# Side-chain substitutions in a minibinder against a response regulator domain

The target was a response regulator domain-containing protein from Methanobacteriaceae, and the binder was a 73-residue helical minibinder.

Target sequence: MKNTILIVEDESITALDLKFTLEELGYDVVGIADNGKDAINLAAELSPDLTIMDIHLKGEMTGIDASKRLSELNLPCIFLTAYSDDNTFNEVLESSSYGFITKPFNKRTIGLNVDFAIKRSKVDAEKLNMAQGFVKGK

Starting binder sequence: HEEEREERLAERLVRLAARVRSMRGNGYSEEEVYEIHTELLDIMRESGDSEIRMLAFKAQQLLIQIVAEQEDQ

Predicted structure:
Amino acid sequence: MKNTILIVEDESITALDLKFTLEELGYDVVGIADNGKDAINLAAELSPDLTIMDIHLKGEMTGIDASKRLSELNLPCIFLTAYSDDNTFNEVLESSSYGFITKPFNKRTIGLNVDFAIKRSKVDAEKLNMAQGFVKGK
Amino acid sequence: HEEEREERLAERLVRLAARVRSMRGNGYSEEEVYEIHTELLDIMRESGDSEIRMLAFKAQQLLIQIVAEQEDQ
């Protein structure tokens, strides 16, 4: 079974480039959103294994705001960023994201970041499931 | 005590960053790379110090770059 990815990026050429690269790496891109509200709605509907979220989205909802909503739904997220030393970037770094892909990106860095994020998020999900006392077959 | 926690995080960061810098030219396993990536992420999430968070981020980006470069050979 392929791991599923949601892309959130308002620049169409960047979104398409990322989609083709992820597909070459063996992932299933289940959707593309170009704003934070649609990203949340699609993520809730599709339950992707990972959401790749551009920090700088059009509209009132930033990528950081959207990622906080996804975290509340236990839907893991990593950021796509141009990297900055400004105060806005500090808020990104204190988020509960599972990693960062810096622009410009390539197949190798995407692959490493996505693989590590999915692996860590599954470990975290397994720990949460055990803490809730869900026992089946035991 | 918050000061003690930040000191421990800074000490972990220094050790991790030193290991990352040594990887260019030394052996490592995929498991070690994942563990270091995860520990740096934990530092970013746990620290209240913006400089520590930024250094952890930079160390993580260097880690990814080093590993990607060696796979590109």

The site was largely helical. Binder helix 2 lay across target F116, K119 and R120 and reached the target loop from S96 to Y98. Binder helix 3 ran from target F89, L93 and F100 toward R108, T109 and L112. All structures and binding outcomes described here were computed, not measured.

Each variant was made from the best design so far, called the parent. Residues cited with numbers up to 73 belong to the binder, and those with higher numbers to the target.

## H37W, T38S and M44I

The combination of H37W, T38S and M44I was a predicted winner for binding. H37 had touched only target F116, whereas the larger tryptophan spread across Y98, F116, A117 and R120. S38 hydrogen-bonded to R120, against which threonine had simply rested, and position 44 traded F100 for L93. Broader burial by the indole ring plausibly helped, although no substitution was tested alone. This variant became the parent.

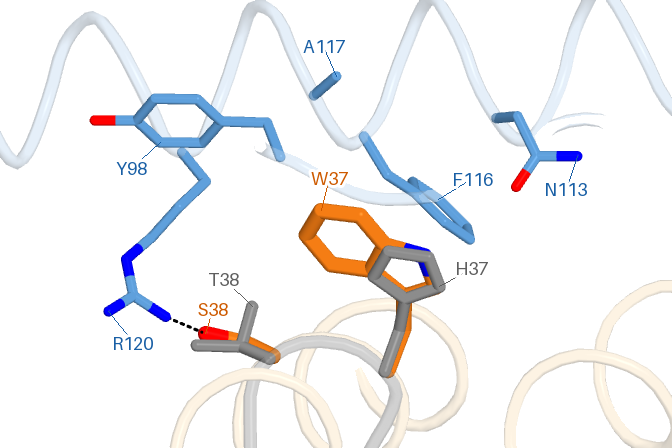
H37W and T38S near target Y98, F116, A117 and R120, with old side chains in gray, new ones in orange and target residues in blue. Throughout, dashed lines are the polar contacts of just the one model drawn; a bond that most other predictions lack is treated as absent in the text.

## I64V and E71K

Next to the parent, the I64V/E71K variant was predicted to bind about equally well. The shorter valine kept target T109, L112 and N113 but no longer reached F116. K71 gave up a salt bridge to R108, while binder D72 formed one, perhaps compensating. The parent was retained.

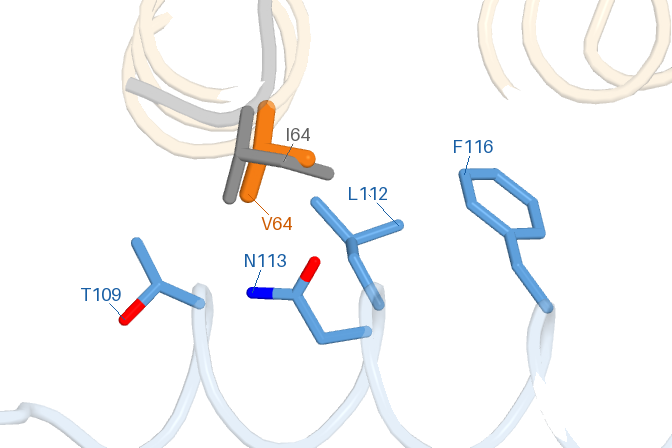
I64V beside target T109, L112, N113 and F116.

## V33I, L41K and I64V

With V33I, L41K and I64V, the complex was expected to be less stable. I33 still met target F116, but V64 lost N113 and F116. K41 kept leucine's partners and added a hydrogen bond to the S97 backbone. Since I64V had been tolerated in another pairing, the cost of partly burying lysine's charge was one possible cause. None was kept.

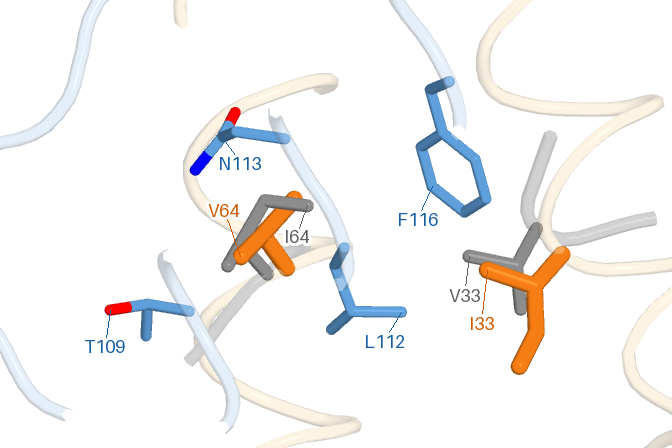
I64V and V33I with target T109, L112, N113 and F116.

## R45Y and F57I

For the R45Y/F57I variant, modelled binding strength persisted. Tyrosine preserved arginine's hydrogen bond to the target S97 backbone, but not its S96 bond or D124 salt bridge. It also removed a positive charge near R120, which may have offset those losses. I57 held F89 and F100 while releasing Y83 and L93. The parent stayed.

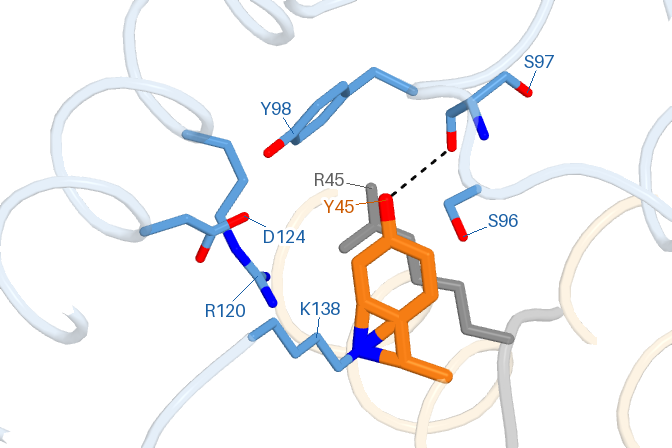
R45Y near target S96, S97, Y98, R120 and D124.

## S38N and E71N

S38N with E71N left the computed stability essentially unchanged. N38 still hydrogen-bonded to target R120, and N71 lay against R108 without the former salt bridge. Either small polar side chain apparently served at position 38, and the charge at 71 seemed dispensable. Neither substitution was adopted.

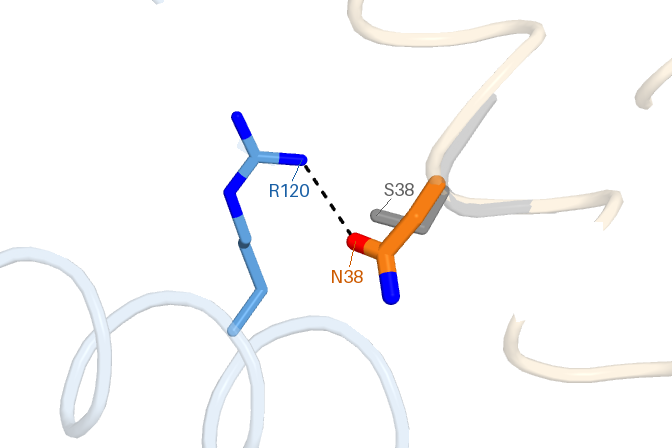
S38N beside target R120.

## R45W and M54K

R45W with M54K was neutral for predicted binding. Tryptophan lay along the target S96–Y98 loop and R120 and retained the S97 backbone hydrogen bond, so aromatic packing may have replaced arginine's lost polar interactions. K54 touched F89 as methionine had, presumably through its aliphatic stem. The parent was unchanged.

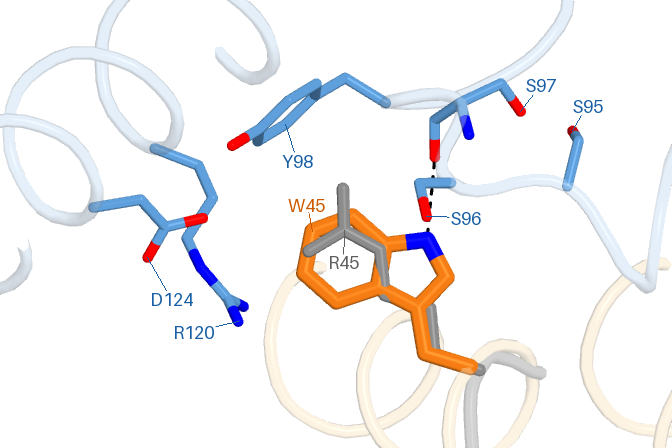
R45W with target S96, S97, Y98, R120 and D124.

## Y34E and R53V

Compared with the parent, the Y34E/R53V variant was predicted to bind worse. Y34 had covered target F116, K119 and R120, but glutamate reached only F116. V53 scarcely met L93 and lost arginine's salt bridge to E94. Either loss could have accounted for the decline, and both substitutions were discarded.

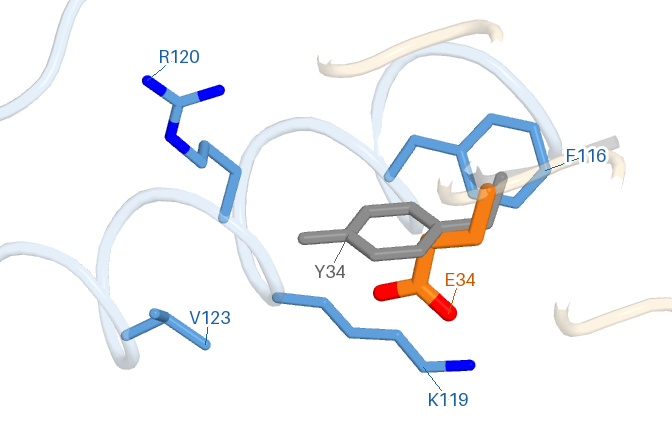
Y34E near target F116, K119, R120 and V123.

## A17R and L63F

On acquiring A17R and L63F, the binder was expected to form a less stable complex. Neither position made a steady target contact before or after, so direct contacts did not explain the result. Altered packing within the binder may have been involved, since I44 lost target L93 and Q61 lost its hydrogen bond to the F100 backbone. The pair was dropped.

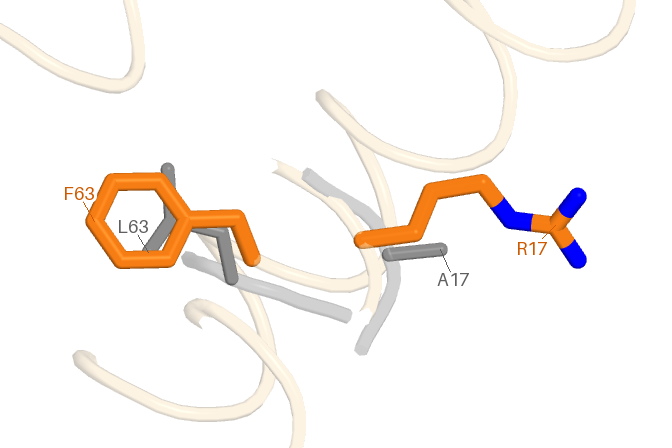
A17R and L63F, with no target residue close enough to be drawn.

## D42W and I64H

For the D42W/I64H variant, predicted binding strength fell sharply. W42 only grazed target R120, where aspartate had made a salt bridge. I64 had nestled among T109, L112, N113 and F116, whereas histidine offered just a hydrogen bond to N113. That bond was probably poor compensation for losing both nonpolar packing and a charge pair. The parent was retained.

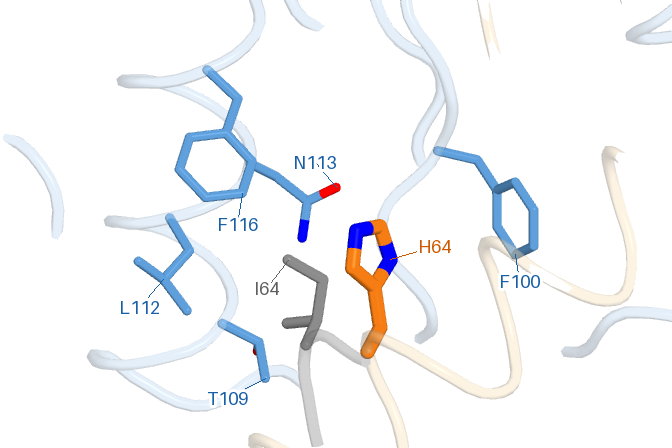
I64H among target F100, T109, L112, N113 and F116.

## K58E and L62D

K58E with L62D left the modelled complex about as stable as before. E58 lost lysine's contact with target Y83, and position 62 remained out of steady contact. Both positions appeared peripheral enough to accept negative charge, but neither change was carried forward.

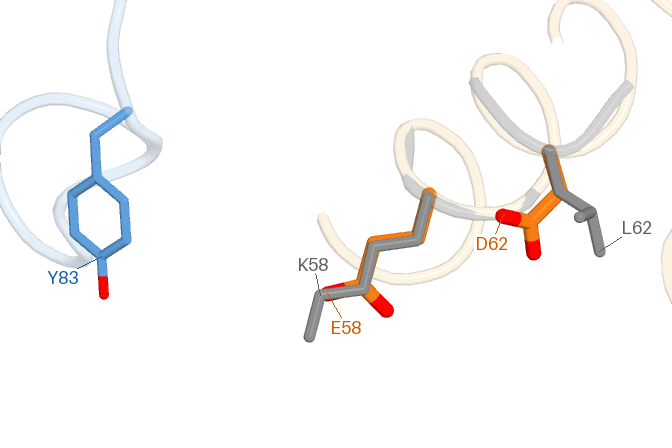
K58E and L62D with target Y83.

## W37S and A68M

W37S with A68M was a predicted loser by a wide margin. Serine kept only target F116 from the surface that tryptophan had covered, and M68 met T109 instead of R108. The binder also shifted on the target, with V33 losing F116 and Y34 losing R120. This suggested that W37 anchored helix 2, although A68M may have contributed. Both were rejected.

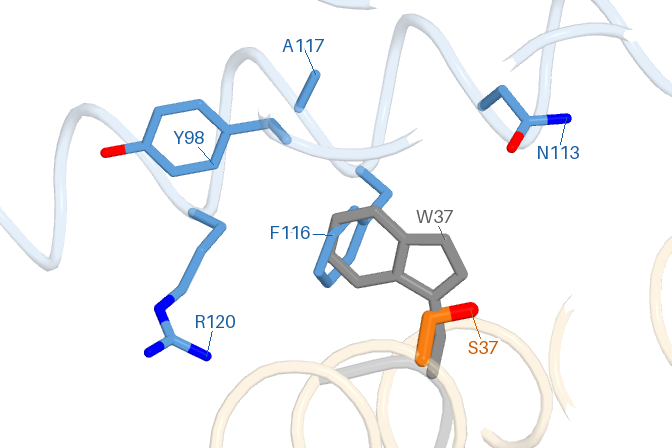
W37S near target Y98, F116, A117 and R120.

## V33A and Y34F

Relative to the parent, the V33A/Y34F variant was computed to bind similarly. Phenylalanine retained tyrosine's contacts with target F116, K119 and R120, implying that the ring mattered more than the hydroxyl. A33 largely withdrew from F116 at no evident cost. The parent stayed.

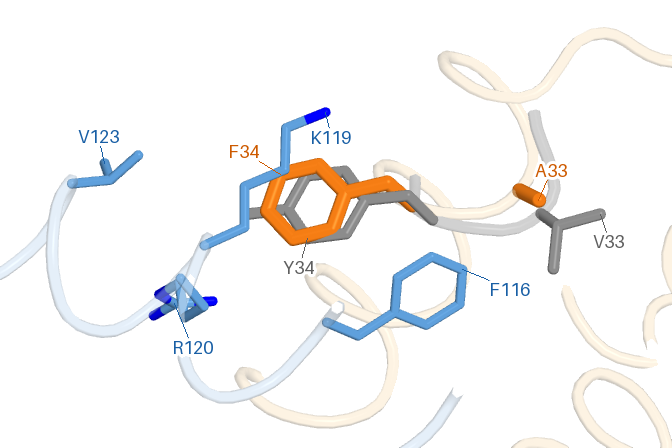
Y34F and V33A beside target F116, K119, R120 and V123.

## V33F and I44F

With V33F and I44F, the complex was expected to lose stability. F33 touched target F116 as valine had, while F44 extended beyond L93 to F89, V92 and F100. The added contacts did not explain the decline, though the bulky rings may have crowded the interface. Neither was kept.

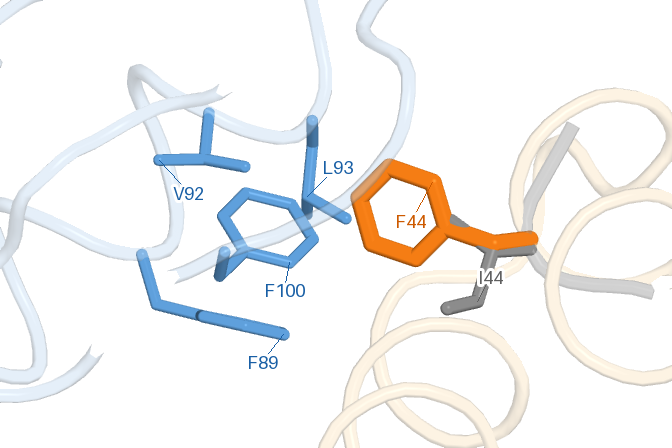
I44F among target F89, V92, L93 and F100.

## Y34G and I64S

For the Y34G/I64S variant, modelled binding strength shrank greatly. Glycine lost target K119 and R120 and only brushed F116. Serine lost L112 and F116, remaining at the edge of T109 and N113. Stripping nonpolar surface from both helices was the likely cause, and glycine may also have weakened helix 2. The variant was discarded.

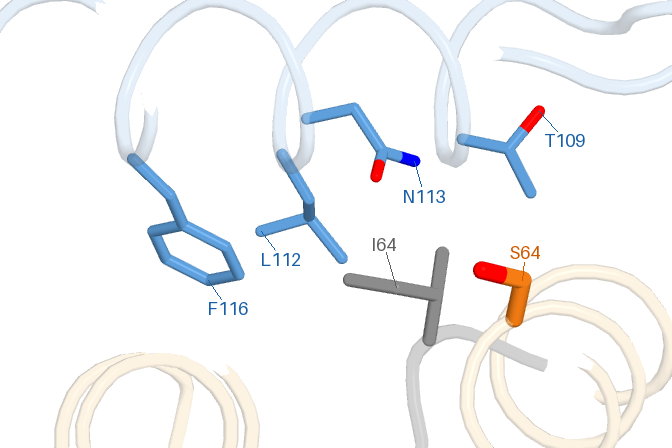
I64S with target T109, L112, N113 and F116.

## E31Q, V33L and D42K

Together, E31Q, V33L and D42K destabilized the predicted complex. Q31 gained a hydrogen bond to target K119, and L33 stayed against F116. K42, however, lost the salt bridge to R120, and neighboring L41 lost contact with that arginine too. The charge reversal was the likeliest cause, though it was not isolated. The parent was retained.

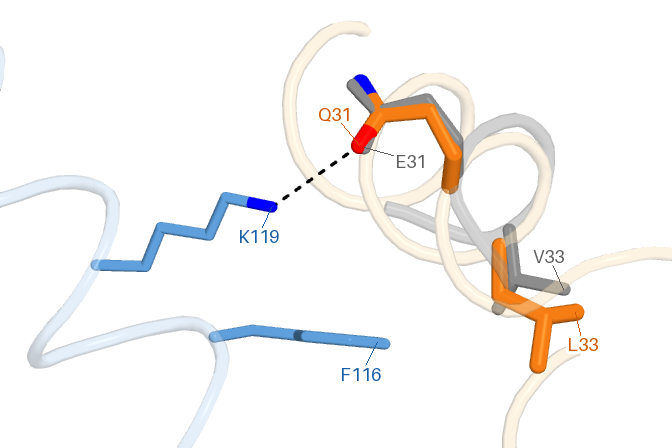
V33L and E31Q near target F116 and K119.

## E30R and V33A

E30R with V33A came out ahead in predicted binding. E30 had made no steady contact, whereas arginine laid its long side chain against target L112 and F116 and formed a salt bridge with D115. A33 had little contact with F116, and D72 replaced E71 as the salt-bridge partner of R108.

Because V33A had been neutral alongside Y34F, the new arginine seemed the more probable source of the gain, though alanine may have made room for it. This variant became the parent.

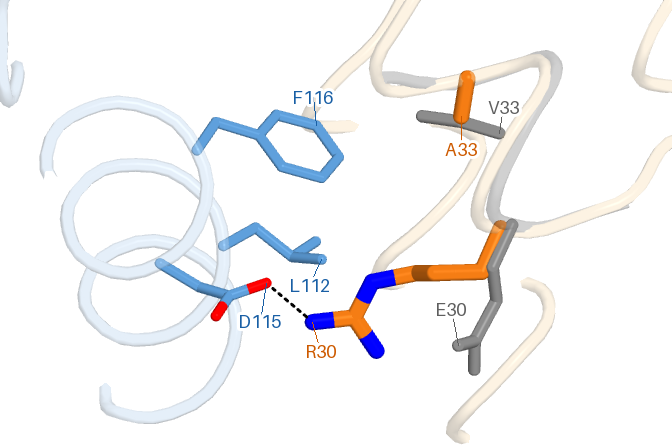
E30R and V33A beside target L112, D115 and F116.

## L41A, R45A and D72N

Next to the new parent, the L41A/R45A/D72N variant was predicted to bind worse. A41 lost target Y98, and A45 lost both the loop and D124. N72 held R108 by a hydrogen bond in place of a salt bridge. The tolerated tyrosine and tryptophan at 45 had both kept the S97 bond, so releasing the loop plausibly contributed. None was adopted.

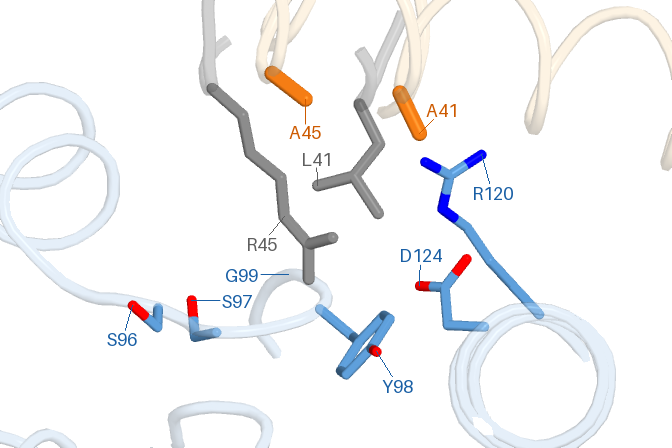
R45A and L41A near target S96, S97, Y98, R120 and D124.

## R30Y, R53K and D72A

With R30Y, R53K and D72A, the complex was expected to remain about as stable. Y30 rested on target F116 and hydrogen-bonded to D115, apparently reproducing much of arginine's role. K53 stayed against L93 and bonded to its backbone, while A72 touched R108 without a salt bridge. The parent stayed.

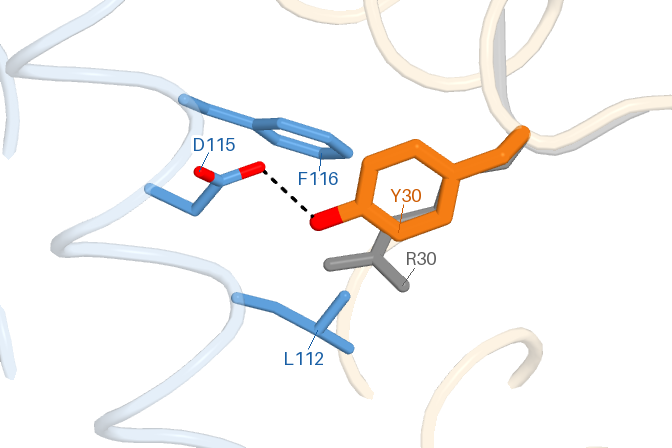
R30Y with target L112, D115 and F116.

## Y34I, K58R and I64L

For the Y34I/K58R/I64L variant, computed binding strength declined. I34 lost target R120, and L64 kept only F116, leaving T109, L112 and N113. Position 58 made no steady contact with either side chain. Since the replacements at 34 and 64 were still hydrophobic, shape appeared to matter as well as chemistry. The variant was not kept.

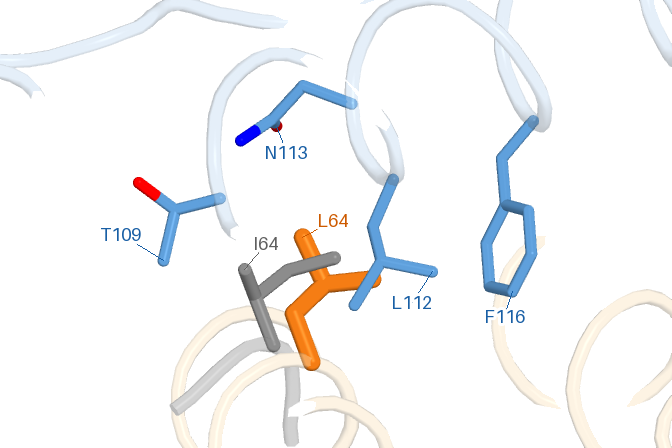
I64L beside target T109, L112, N113 and F116.

## The resulting design

The best design carried E30R, V33A, H37W, T38S and M44I. It was predicted to bind better than the starting binder, and its interface was modelled with confidence.

Final binder sequence: HEEEREERLAERLVRLAARVRSMRGNGYSREEAYEIWSELLDIIRESGDSEIRMLAFKAQQLLIQIVAEQEDQ

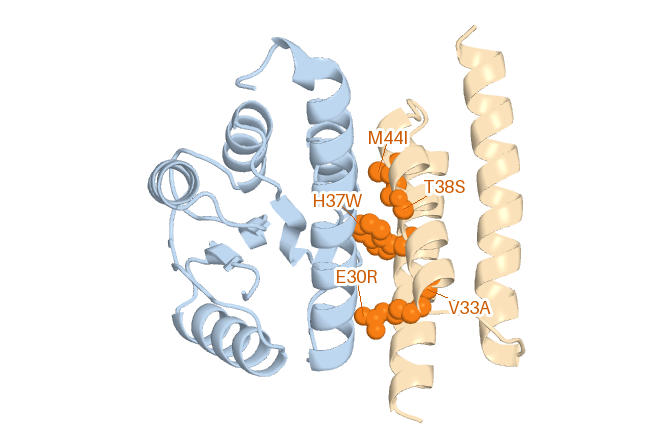
The whole final complex, with the target in pale blue, the binder in pale orange and side chains that differ from the start as orange spheres.

## What the target wants from a binder

Because substitutions came in groups, the preferences at single positions were inferences. The predictions chiefly favored well-fitted packing around target F116: tryptophan at binder position 37, tyrosine or phenylalanine at 34, and isoleucine at 64, where valine was tolerated in one of its two combinations.

Around that core, they favored arginine or tyrosine at 30 to span target F116 and D115, and a small hydrogen-bonding residue at 38 with aspartate at 42 to engage target R120. Leucine at 41 and a large side chain at 45 able to bond to the S97 backbone suited the target loop. Binder positions 54, 58 and 71 appeared permissive.

The predictions disfavored variants with small or acidic residues in place of the core aromatics, polar residues or leucine at 64, lysine at 41 or 42, alanine at both 41 and 45, or phenylalanine at both 33 and 44.